# Mutational analysis of a nanobody designed against HxsD

A glutamate on a β-strand, charged amid nearby isoleucine, leucine and valine side chains, distinguished the site examined on HxsD, a His-Xaa-Ser system protein from Bartonella. The binder was a 118-residue nanobody (VHH). No binding was measured, and all structures and outcomes described here are computational predictions.

Target sequence: MSNRVILEFDCVVYSSTAIQKAAYRAMNFMLVHIDLNEEKIICICEPTSDADNDQFEKAIQEFKKDVLDYSLREKIRDETTPIRNLILGIAFSKTGAGSE

Starting nanobody: EVQLQESGGGLVQAGGSLRLSCAASGSPISIYTVGWYRQAPGKQREVVAVITSSGGTWYVDSVKGRFTISRDNAKNTVYLQMNSLKPEDTAVYYCNVQDTDNPFNTEWGKGTLVTVSS

The two are predicted to dock like this:
């Protein structure tokens, strides 16, 4: 069986955390070997012994989607964190002035 | 479409070195993810080293520090430098290219035999 798939993700665009979460969700149908370096994340994807070709192909497509979904969620969270911290700082300053 | 021809295999003593070549024709090698695989008698084919179209590299743990994959786009060729060879490296070595847009669209070379004697 020669159906191993190699995927590459740019560390500037995608996070290793997002890739790890996506790999965990894919474990029923494929094993993902992740090599993390400073510039690139290389994923070696192998089907499990029980996965047929259609299941493996679907797992690859779901994995790519999950990596994108998790990466976007992280970017949205990162973009809102400064605003959230600012809001908490203002609330703390105003509500805690002179009493605690 | 793309056609692959390996060369450089042979018989070598343990501790020796070989350089395998995977020459591509019909398409630029630079647009593919290229892998070296090996298959020992009675075992499944395993990936040994990978170089991506962007130049990222990967090695299986058993060859890290001993094998180096590289690409020469001008010669349309990918190399596997194999140093400090061990008898367990004995296998037929295959070159494989994987299409970036459709990774299930792959091409294989015919293979080259590497025998490492003790």
């Amino acid at each position: 069986m020669s159906n191993r798939v190699i995927l590459e993700f740019d560390c500037v665009v995608y996070s290793s955390t997002a890739i790890q979460k996506a790999a965990y969700r894919a474990m029923n149908f494929m094993l993902v070997h992740i090599d993390l370096n400073e510039e690139k994340i290389i994923c070696i994807c192998e089907p499990t012994s029980d996965a047929d070709n259609d299941q493996f192909e679907k797992a690859i497509q779901e994995f790519k989607k999950d990596v994108l979904d998790y990466s976007l969620r992280e970017k949205i969270r990162d973009e809102t964190t400064p605003i959230r911290n600012l809001i908490l700082g203002i609330a703390f300053s105003k509500t805690g002035a002179g009493s605690e | 479409e793309v056609q692959l021809q390996e060369s450089g295999g042979g018989l070598v003593q343990a501790g020796g070195s070989l350089r395998l070549s995977c020459a591509a024709s019909g398409s630029p090698i630079s647009i593919y993810t290229v892998g070296w695989y090996r298959q020992a008698p009675g075992k499944q084919r395993e990936v040994v080293a990978v170089i991506t179209s962007s130049g990222g590299t990967w090695y299986v743990d058993s060859v890290k520090g001993r094998f180096t994959i590289s690409r020469d786009n001008a010669k349309n060729t990918v190399y596997l430098q194999m140093n400090s060879l061990k008898p367990e490296d004995t296998a037929v070595y295959y070159c494989n290219v994987q299409d970036t847009d459709n990774p299930f669209n792959t091409e294989w070379g015919k293979g080259t035999l590497v025998t490492v004697s003790s």

In the starting model, this glutamate, target Glu8, formed hydrogen bonds with Thr52 and Ser54 in the binder's CDR2 loop. Binder Thr33, Val50 and Gln98 gathered around target Ile6, while binder Trp58 and Phe104 each covered a further patch. Each step mutated the current lead, meaning the best design obtained up to that point. All mutations refer to the binder.

## Step 1: p.Ser54Val/p.Gln98Met

Predicted binding deteriorated sharply after p.Ser54Val/p.Gln98Met. Ser54 had bonded to target Glu8, and Gln98 in CDR3 to the backbone of target Ile6. The variant could not be placed reliably, possibly because two hydrogen-bonding side chains had become nonpolar.

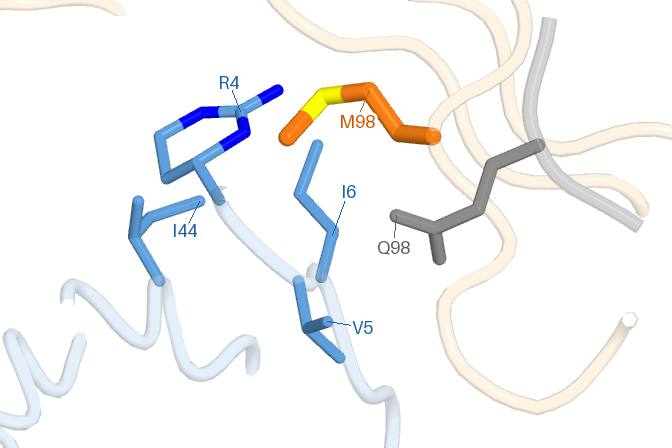
The p.Gln98Met site, overlaid on the earlier pose near target Val5 and Ile6, with the old side chain gray, the new one orange and target residues blue. Throughout, dashed lines are the polar contacts of just the one model drawn; some don't hold up in repeat predictions, and the text doesn't count them.

## Step 2: p.Thr52Ile/p.Ser54Val

The pair p.Thr52Ile/p.Ser54Val was predicted to be highly detrimental. It removed both CDR2 hydroxyls that had engaged target Glu8, and no dependable complex emerged. Aliphatic side chains would presumably shield the carboxylate from water without offering hydrogen bonds in return.

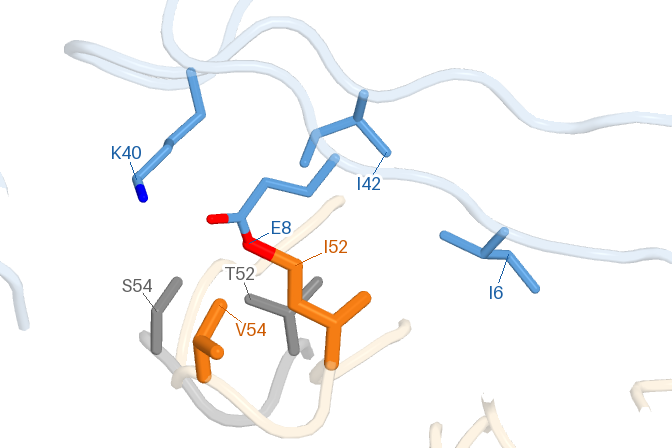
The p.Thr52Ile/p.Ser54Val sites beside target Ile6, Glu8, Lys40 and Ile42.

## Step 3: p.Thr33Ile/p.Trp58Tyr

The binder was changed by p.Thr33Ile/p.Trp58Tyr, and a predicted enhancement followed, making this the current lead. In CDR1, Ile33 rested against target Ile6 as threonine had, but with a wholly nonpolar surface. In CDR2, Tyr58 kept the tryptophan's contacts with target Asp35, Ile42 and Ile44 and added target His33. Either mutation could have supplied the gain.

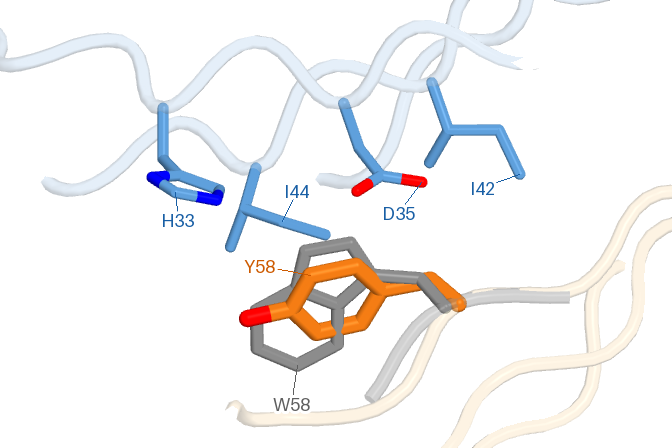
The p.Trp58Tyr site with target His33, Asp35, Ile42 and Ile44.

## Step 4: p.Ile33His/p.Thr52Ala/p.Tyr58Ile

Modelled binding worsened greatly after p.Ile33His/p.Thr52Ala/p.Tyr58Ile. The mutations put a polar ring where isoleucine had met target Ile6, removed a hydroxyl bonded to target Glu8, and took away the aromatic ring at binder position 58. Without a trustworthy pose, their effects could not be traced.

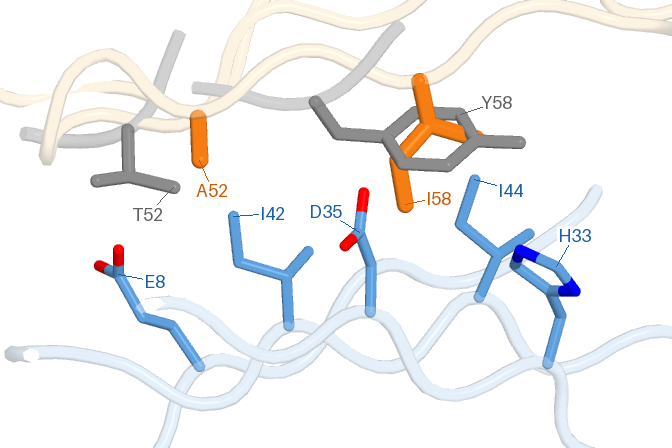
The p.Thr52Ala/p.Tyr58Ile sites near target Glu8, His33, Asp35 and Ile42.

## Step 5: p.Gly56Asp/p.Tyr58Phe

Applied to the current lead, p.Gly56Asp/p.Tyr58Phe was predicted to be very harmful, and the binding orientation became uncertain. Gly56 in CDR2 had grazed target Glu8 and Ile42, so an aspartate there may have brought crowding and charge repulsion. Loss of the tyrosine hydroxyl may also have mattered.

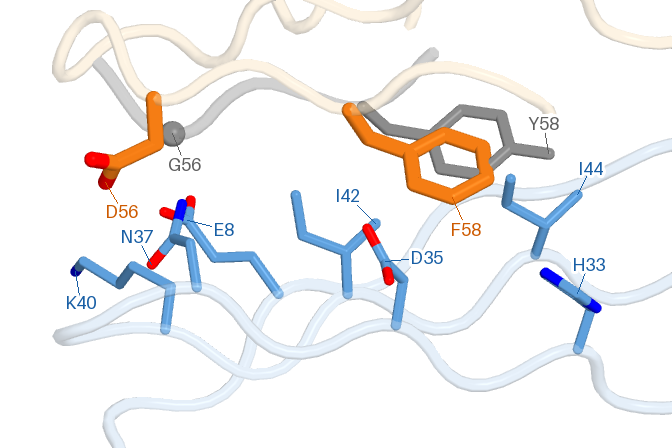
The p.Gly56Asp/p.Tyr58Phe sites near target Glu8, Asp35, Lys40 and Ile42.

## Step 6: p.Thr57Ile/p.Asp101Glu

Introducing p.Thr57Ile/p.Asp101Glu enhanced computed binding, and both mutations were carried forward. Residue 57 in CDR2 kept its backbone hydrogen bond to target Asn37, while Glu101 in CDR3, like the aspartate before it, only brushed target Lys64. These contacts did not explain the improvement.

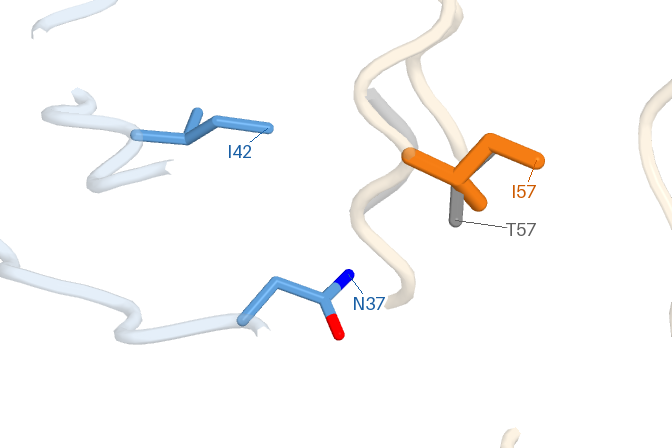
The p.Thr57Ile site beside target Asn37 and Ile42.

## Step 7: p.Gly56Leu/p.Tyr58Arg

Predicted binding fell steeply after p.Gly56Leu/p.Tyr58Arg, with no reliable placement. Leucine added bulk where glycine had lain close to target Glu8, Lys40 and Ile42. Arginine, flexible and charged, was probably a poor substitute for a ring lying over target Ile42 and Ile44, despite the nearby target Asp35.

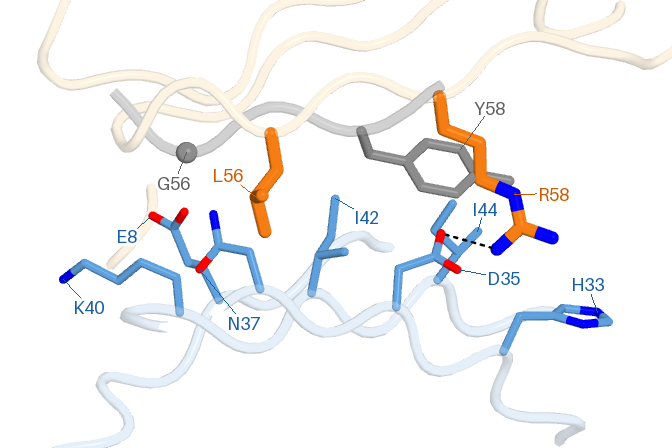
The p.Gly56Leu/p.Tyr58Arg sites with target Glu8, Asp35, Lys40, Ile42 and Ile44.

## Step 8: p.Ser54Leu/p.Gln98Leu/p.Phe104Tyr

The combination p.Ser54Leu/p.Gln98Leu/p.Phe104Tyr was predicted to be severely detrimental and left the pose unresolved. The leucine side chains could not reproduce the hydrogen bonds to target Glu8 and Ile6. Tyrosine also added a hydroxyl to the CDR3 ring that had occupied a largely nonpolar patch formed by target Val5, Phe56, Glu57 and Ile60.

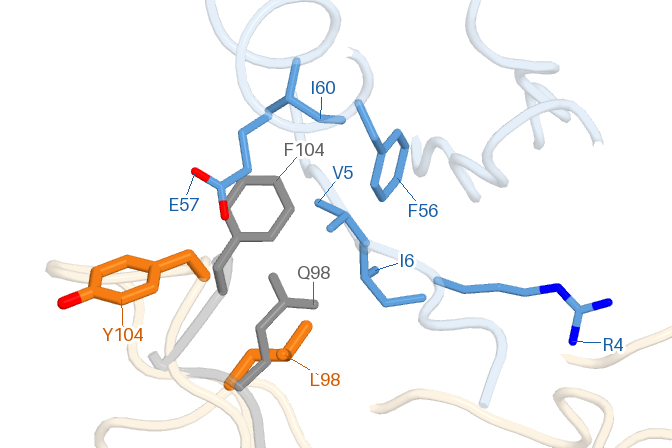
The p.Gln98Leu/p.Phe104Tyr sites, overlaid on the earlier pose near target Val5, Ile6, Phe56 and Ile60.

## Step 9: p.Ile33Val/p.Ser54Ile

The current lead received p.Ile33Val/p.Ser54Ile, and a large predicted impairment followed. The shorter Val33 still reached target Ile6, whereas Ile54 exchanged the hydrogen bond to target Glu8 for packing against target Glu8 and Lys40. Nonpolar contact with charged residues probably compensated poorly, although the valine may have contributed to the loss.

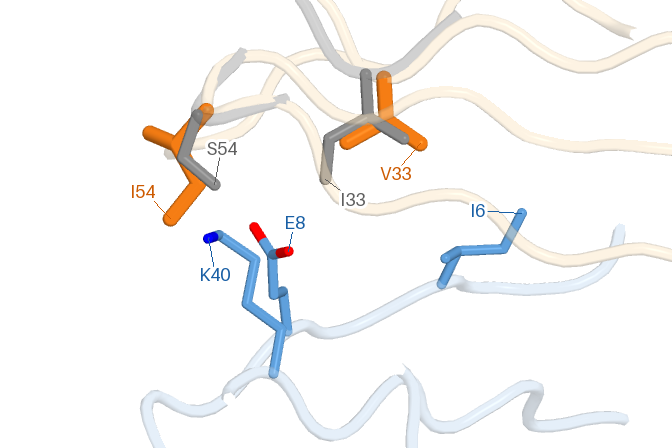
The p.Ile33Val/p.Ser54Ile sites with target Ile6, Glu8 and Lys40.

## Step 10: p.Ile57Phe/p.Phe104Gly

Computed binding deteriorated markedly after p.Ile57Phe/p.Phe104Gly. The pose shifted, leaving Gly104 skimming target Glu8 and Phe9, away from the patch the ring had filled. Residue 57 lost its bond to target Asn37, and binder Arg45 and Tyr58 parted from target Met1 and Ile42, respectively. This suggested an anchoring role for Phe104, although its removal was not tested alone.

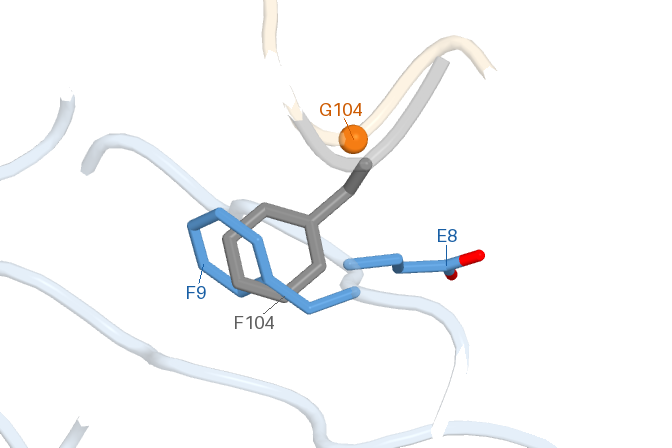
The p.Phe104Gly site near target Glu8 and Phe9, with the old binder overlaid on the new pose.

## Step 11: p.Val50Ile/p.Ile57Leu/p.Thr106Glu

Applied together, p.Val50Ile/p.Ile57Leu/p.Thr106Glu were predicted to be beneficial, and the variant became the current lead. Ile50 in CDR2 stayed against target Ile6, and Leu57 preserved the backbone bond to target Asn37. In CDR3, where Thr106 had lacked a steady partner, Glu106 formed a salt bridge with target Arg4.

Binder Tyr37 and Asn96 also gained hydrogen bonds to that arginine, and framework Val47 reached target Ile44. The new polar network was a plausible source of the gain, though the two aliphatic mutations may have shared in it.

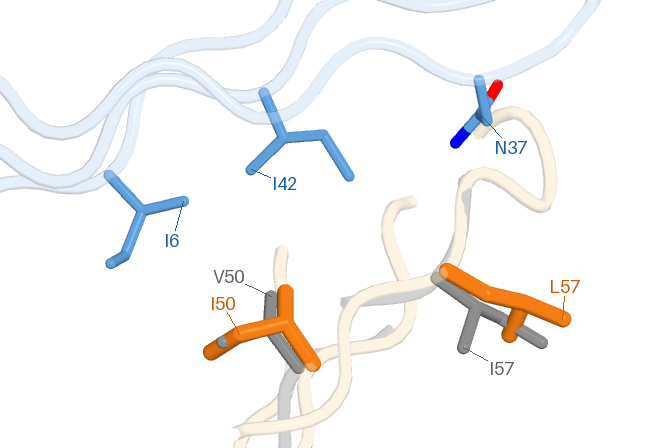
The p.Val50Ile/p.Ile57Leu sites with target Ile6, Asn37 and Ile42.

## Step 12: p.Ile33Trp/p.Ser54Thr/p.Leu57Tyr

Expected binding declined sharply after p.Ile33Trp/p.Ser54Thr/p.Leu57Tyr, and no convincing pose was found. Tryptophan may have been too large for the space beside target Ile6. Threonine retained a hydroxyl for target Glu8, and residue 57 had bonded through its backbone, but neither of those mutations could be assumed harmless.

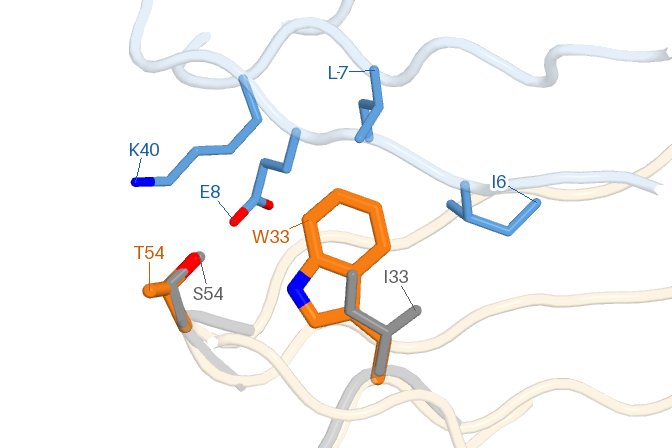
The p.Ile33Trp/p.Ser54Thr sites, overlaid on the earlier pose near target Ile6, Glu8 and Lys40.

## Step 13: p.Ser54Val/p.Phe104Pro

The pair p.Ser54Val/p.Phe104Pro was predicted to be strongly unfavorable. It removed both a hydrogen-bond donor to target Glu8 and the ring seated against target Val5, Phe56 and Ile60. Proline may also have distorted CDR3, but the model was too uncertain to show this.

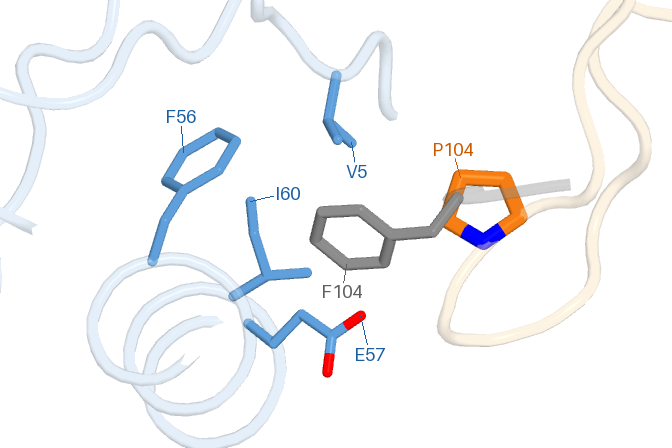
The p.Phe104Pro site, overlaid on the earlier pose near target Val5, Phe56, Glu57 and Ile60.

## Step 14: p.Ile50Thr/p.Ser54Thr/p.Asn96His

The binder was altered by p.Ile50Thr/p.Ser54Thr/p.Asn96His, with severe impairment of predicted binding. Thr50 still touched target Ile6, and Thr54 still bonded to target Glu8. His96 in CDR3, however, gave up the bond to target Arg4 for a marginal contact with target Ser2. Binder Tyr37 and Glu106 also lost their bonds to the arginine, and binder Val47 left target Ile44. Disruption of the arginine network seemed the likeliest cause.

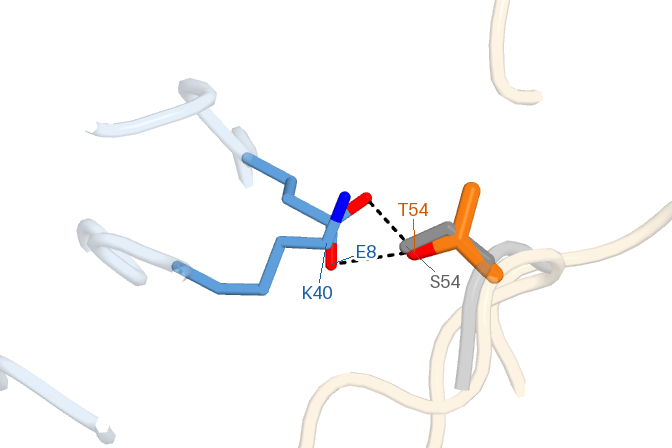
The p.Ser54Thr site beside target Glu8 and Lys40.

## Step 15: p.Gly56Asp/p.Phe104Trp

Modelled binding was far poorer after p.Gly56Asp/p.Phe104Trp. Trp104 covered the same patch as phenylalanine, and Asp56 pressed against target Lys40. Elsewhere, binder Ser54 lost its bond to target Glu8, and binder Val47 and Tyr58 lost contact with target Ile44 and Ile42, respectively. Added bulk at either position may have loosened these interactions.

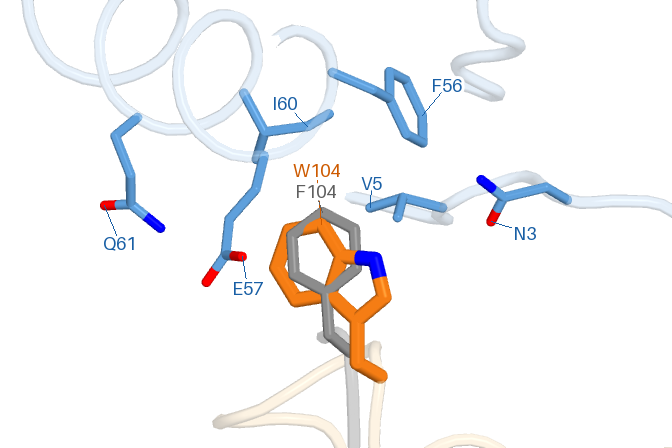
The p.Phe104Trp site with target Val5, Phe56, Glu57 and Ile60.

## Step 16: p.Ser54Asp/p.Pro103Thr

In the current lead, p.Ser54Asp/p.Pro103Thr was predicted to be detrimental, though less so than the earlier setbacks. Asp54 formed a salt bridge with target Lys40, which perhaps partly offset placing a negative charge beside target Glu8, the serine's former partner. In CDR3, Thr103 kept the proline's contact with target Val5 but lost that with target Leu7.

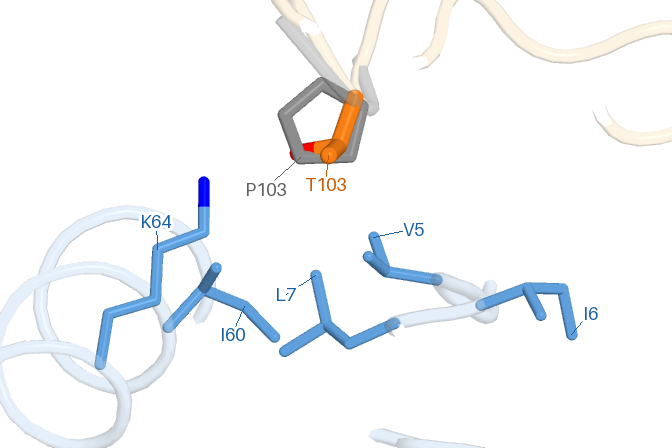
The p.Pro103Thr site near target Val5, Leu7, Ile60 and Lys64.

## Step 17: p.Thr52Tyr/p.Gly56Tyr/p.Tyr58His

CDR2 was changed by p.Thr52Tyr/p.Gly56Tyr/p.Tyr58His, and a large predicted impairment followed, with no well-defined complex. Two tyrosines replaced small residues near target Glu8 and probably crowded it. Histidine offered a smaller, more polar ring to target Ile42 and Ile44.

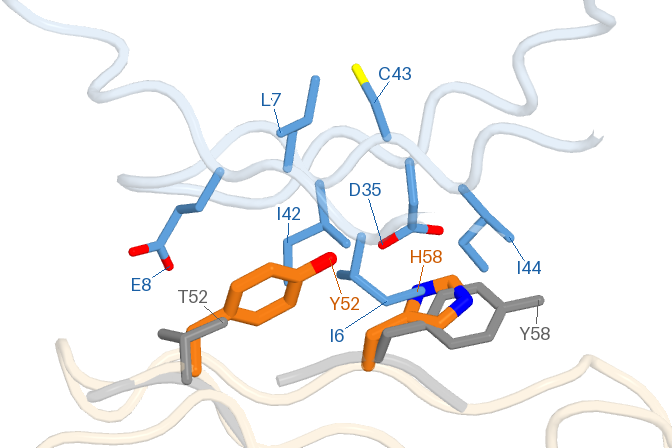
The p.Thr52Tyr/p.Tyr58His sites, overlaid on the earlier pose near target Glu8, Asp35, Ile42 and Ile44.

## Step 18: p.Ser54Tyr/p.Glu106Tyr

Predicted binding deteriorated greatly after p.Ser54Tyr/p.Glu106Tyr. Tyr54 made only glancing contact with target Glu8 and Lys40, and Tyr106 with target Ser2, replacing a hydrogen bond and a salt bridge. Binder Tyr37 and Asn96 also released target Arg4. A new backbone hydrogen bond between binder Arg45 and that arginine apparently could not compensate.

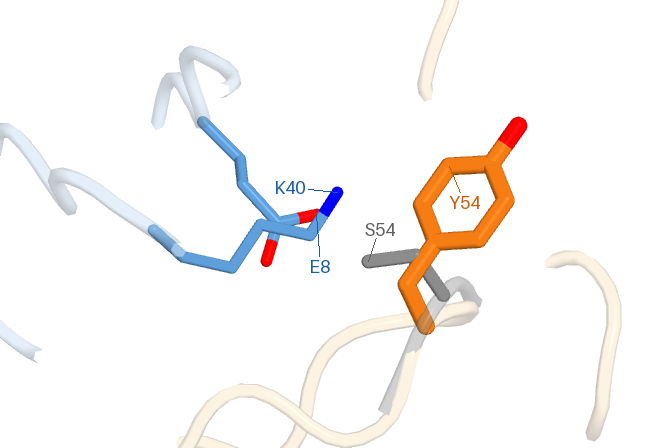
The p.Ser54Tyr site beside target Glu8 and Lys40.

## The resulting design and its interface

The design from step 11 was the best overall and was predicted to bind far better than the starting nanobody. It carried p.Thr33Ile/p.Val50Ile/p.Thr57Leu/p.Trp58Tyr/p.Asp101Glu/p.Thr106Glu.

Final sequence: EVQLQESGGGLVQAGGSLRLSCAASGSPISIYIVGWYRQAPGKQREVVAIITSSGGLYYVDSVKGRFTISRDNAKNTVYLQMNSLKPEDTAVYYCNVQDTENPFNEEWGKGTLVTVSS

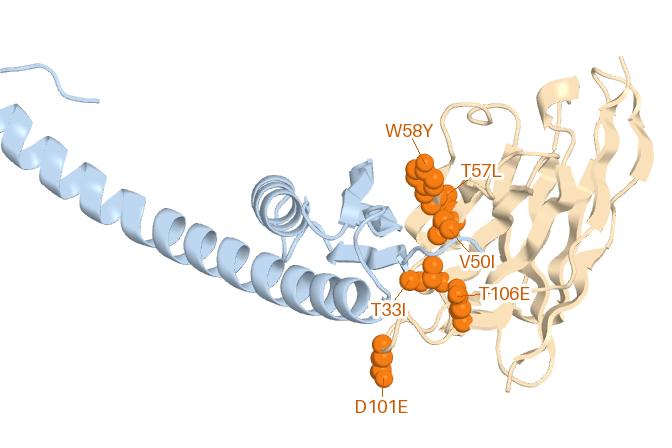
The final complex, with the target pale blue, the binder pale orange and side chains that differ from the start as orange spheres.

Because mutations were always made in combination, preferences at individual positions remained inferences. The predictions favored a binder that satisfied two charged target residues. Target Glu8 was best met by the small hydroxyl side chains of Thr52 and Ser54, with Gly56 leaving room nearby. Target Arg4 was best met by an acidic residue at binder position 106, supported by hydrogen bonds from binder Tyr37 and Asn96.

Around these polar contacts, the predictions favored isoleucines at binder positions 33 and 50 against target Ile6, with binder Gln98 bonding to its backbone. They also favored Tyr58 over target His33, Asp35, Ile42 and Ile44, Pro103 against target Val5 and Leu7, and Phe104 between target Val5 and the helix bearing Phe56 and Ile60. Binder position 57 bonded through its backbone and accommodated isoleucine or leucine.

The predictions disfavored designs that placed nonpolar, bulky or acidic side chains beside target Glu8, introduced rings at binder positions 33 or 57, removed the aromatic side chain at binder position 58 or 104, or dismantled the network around target Arg4.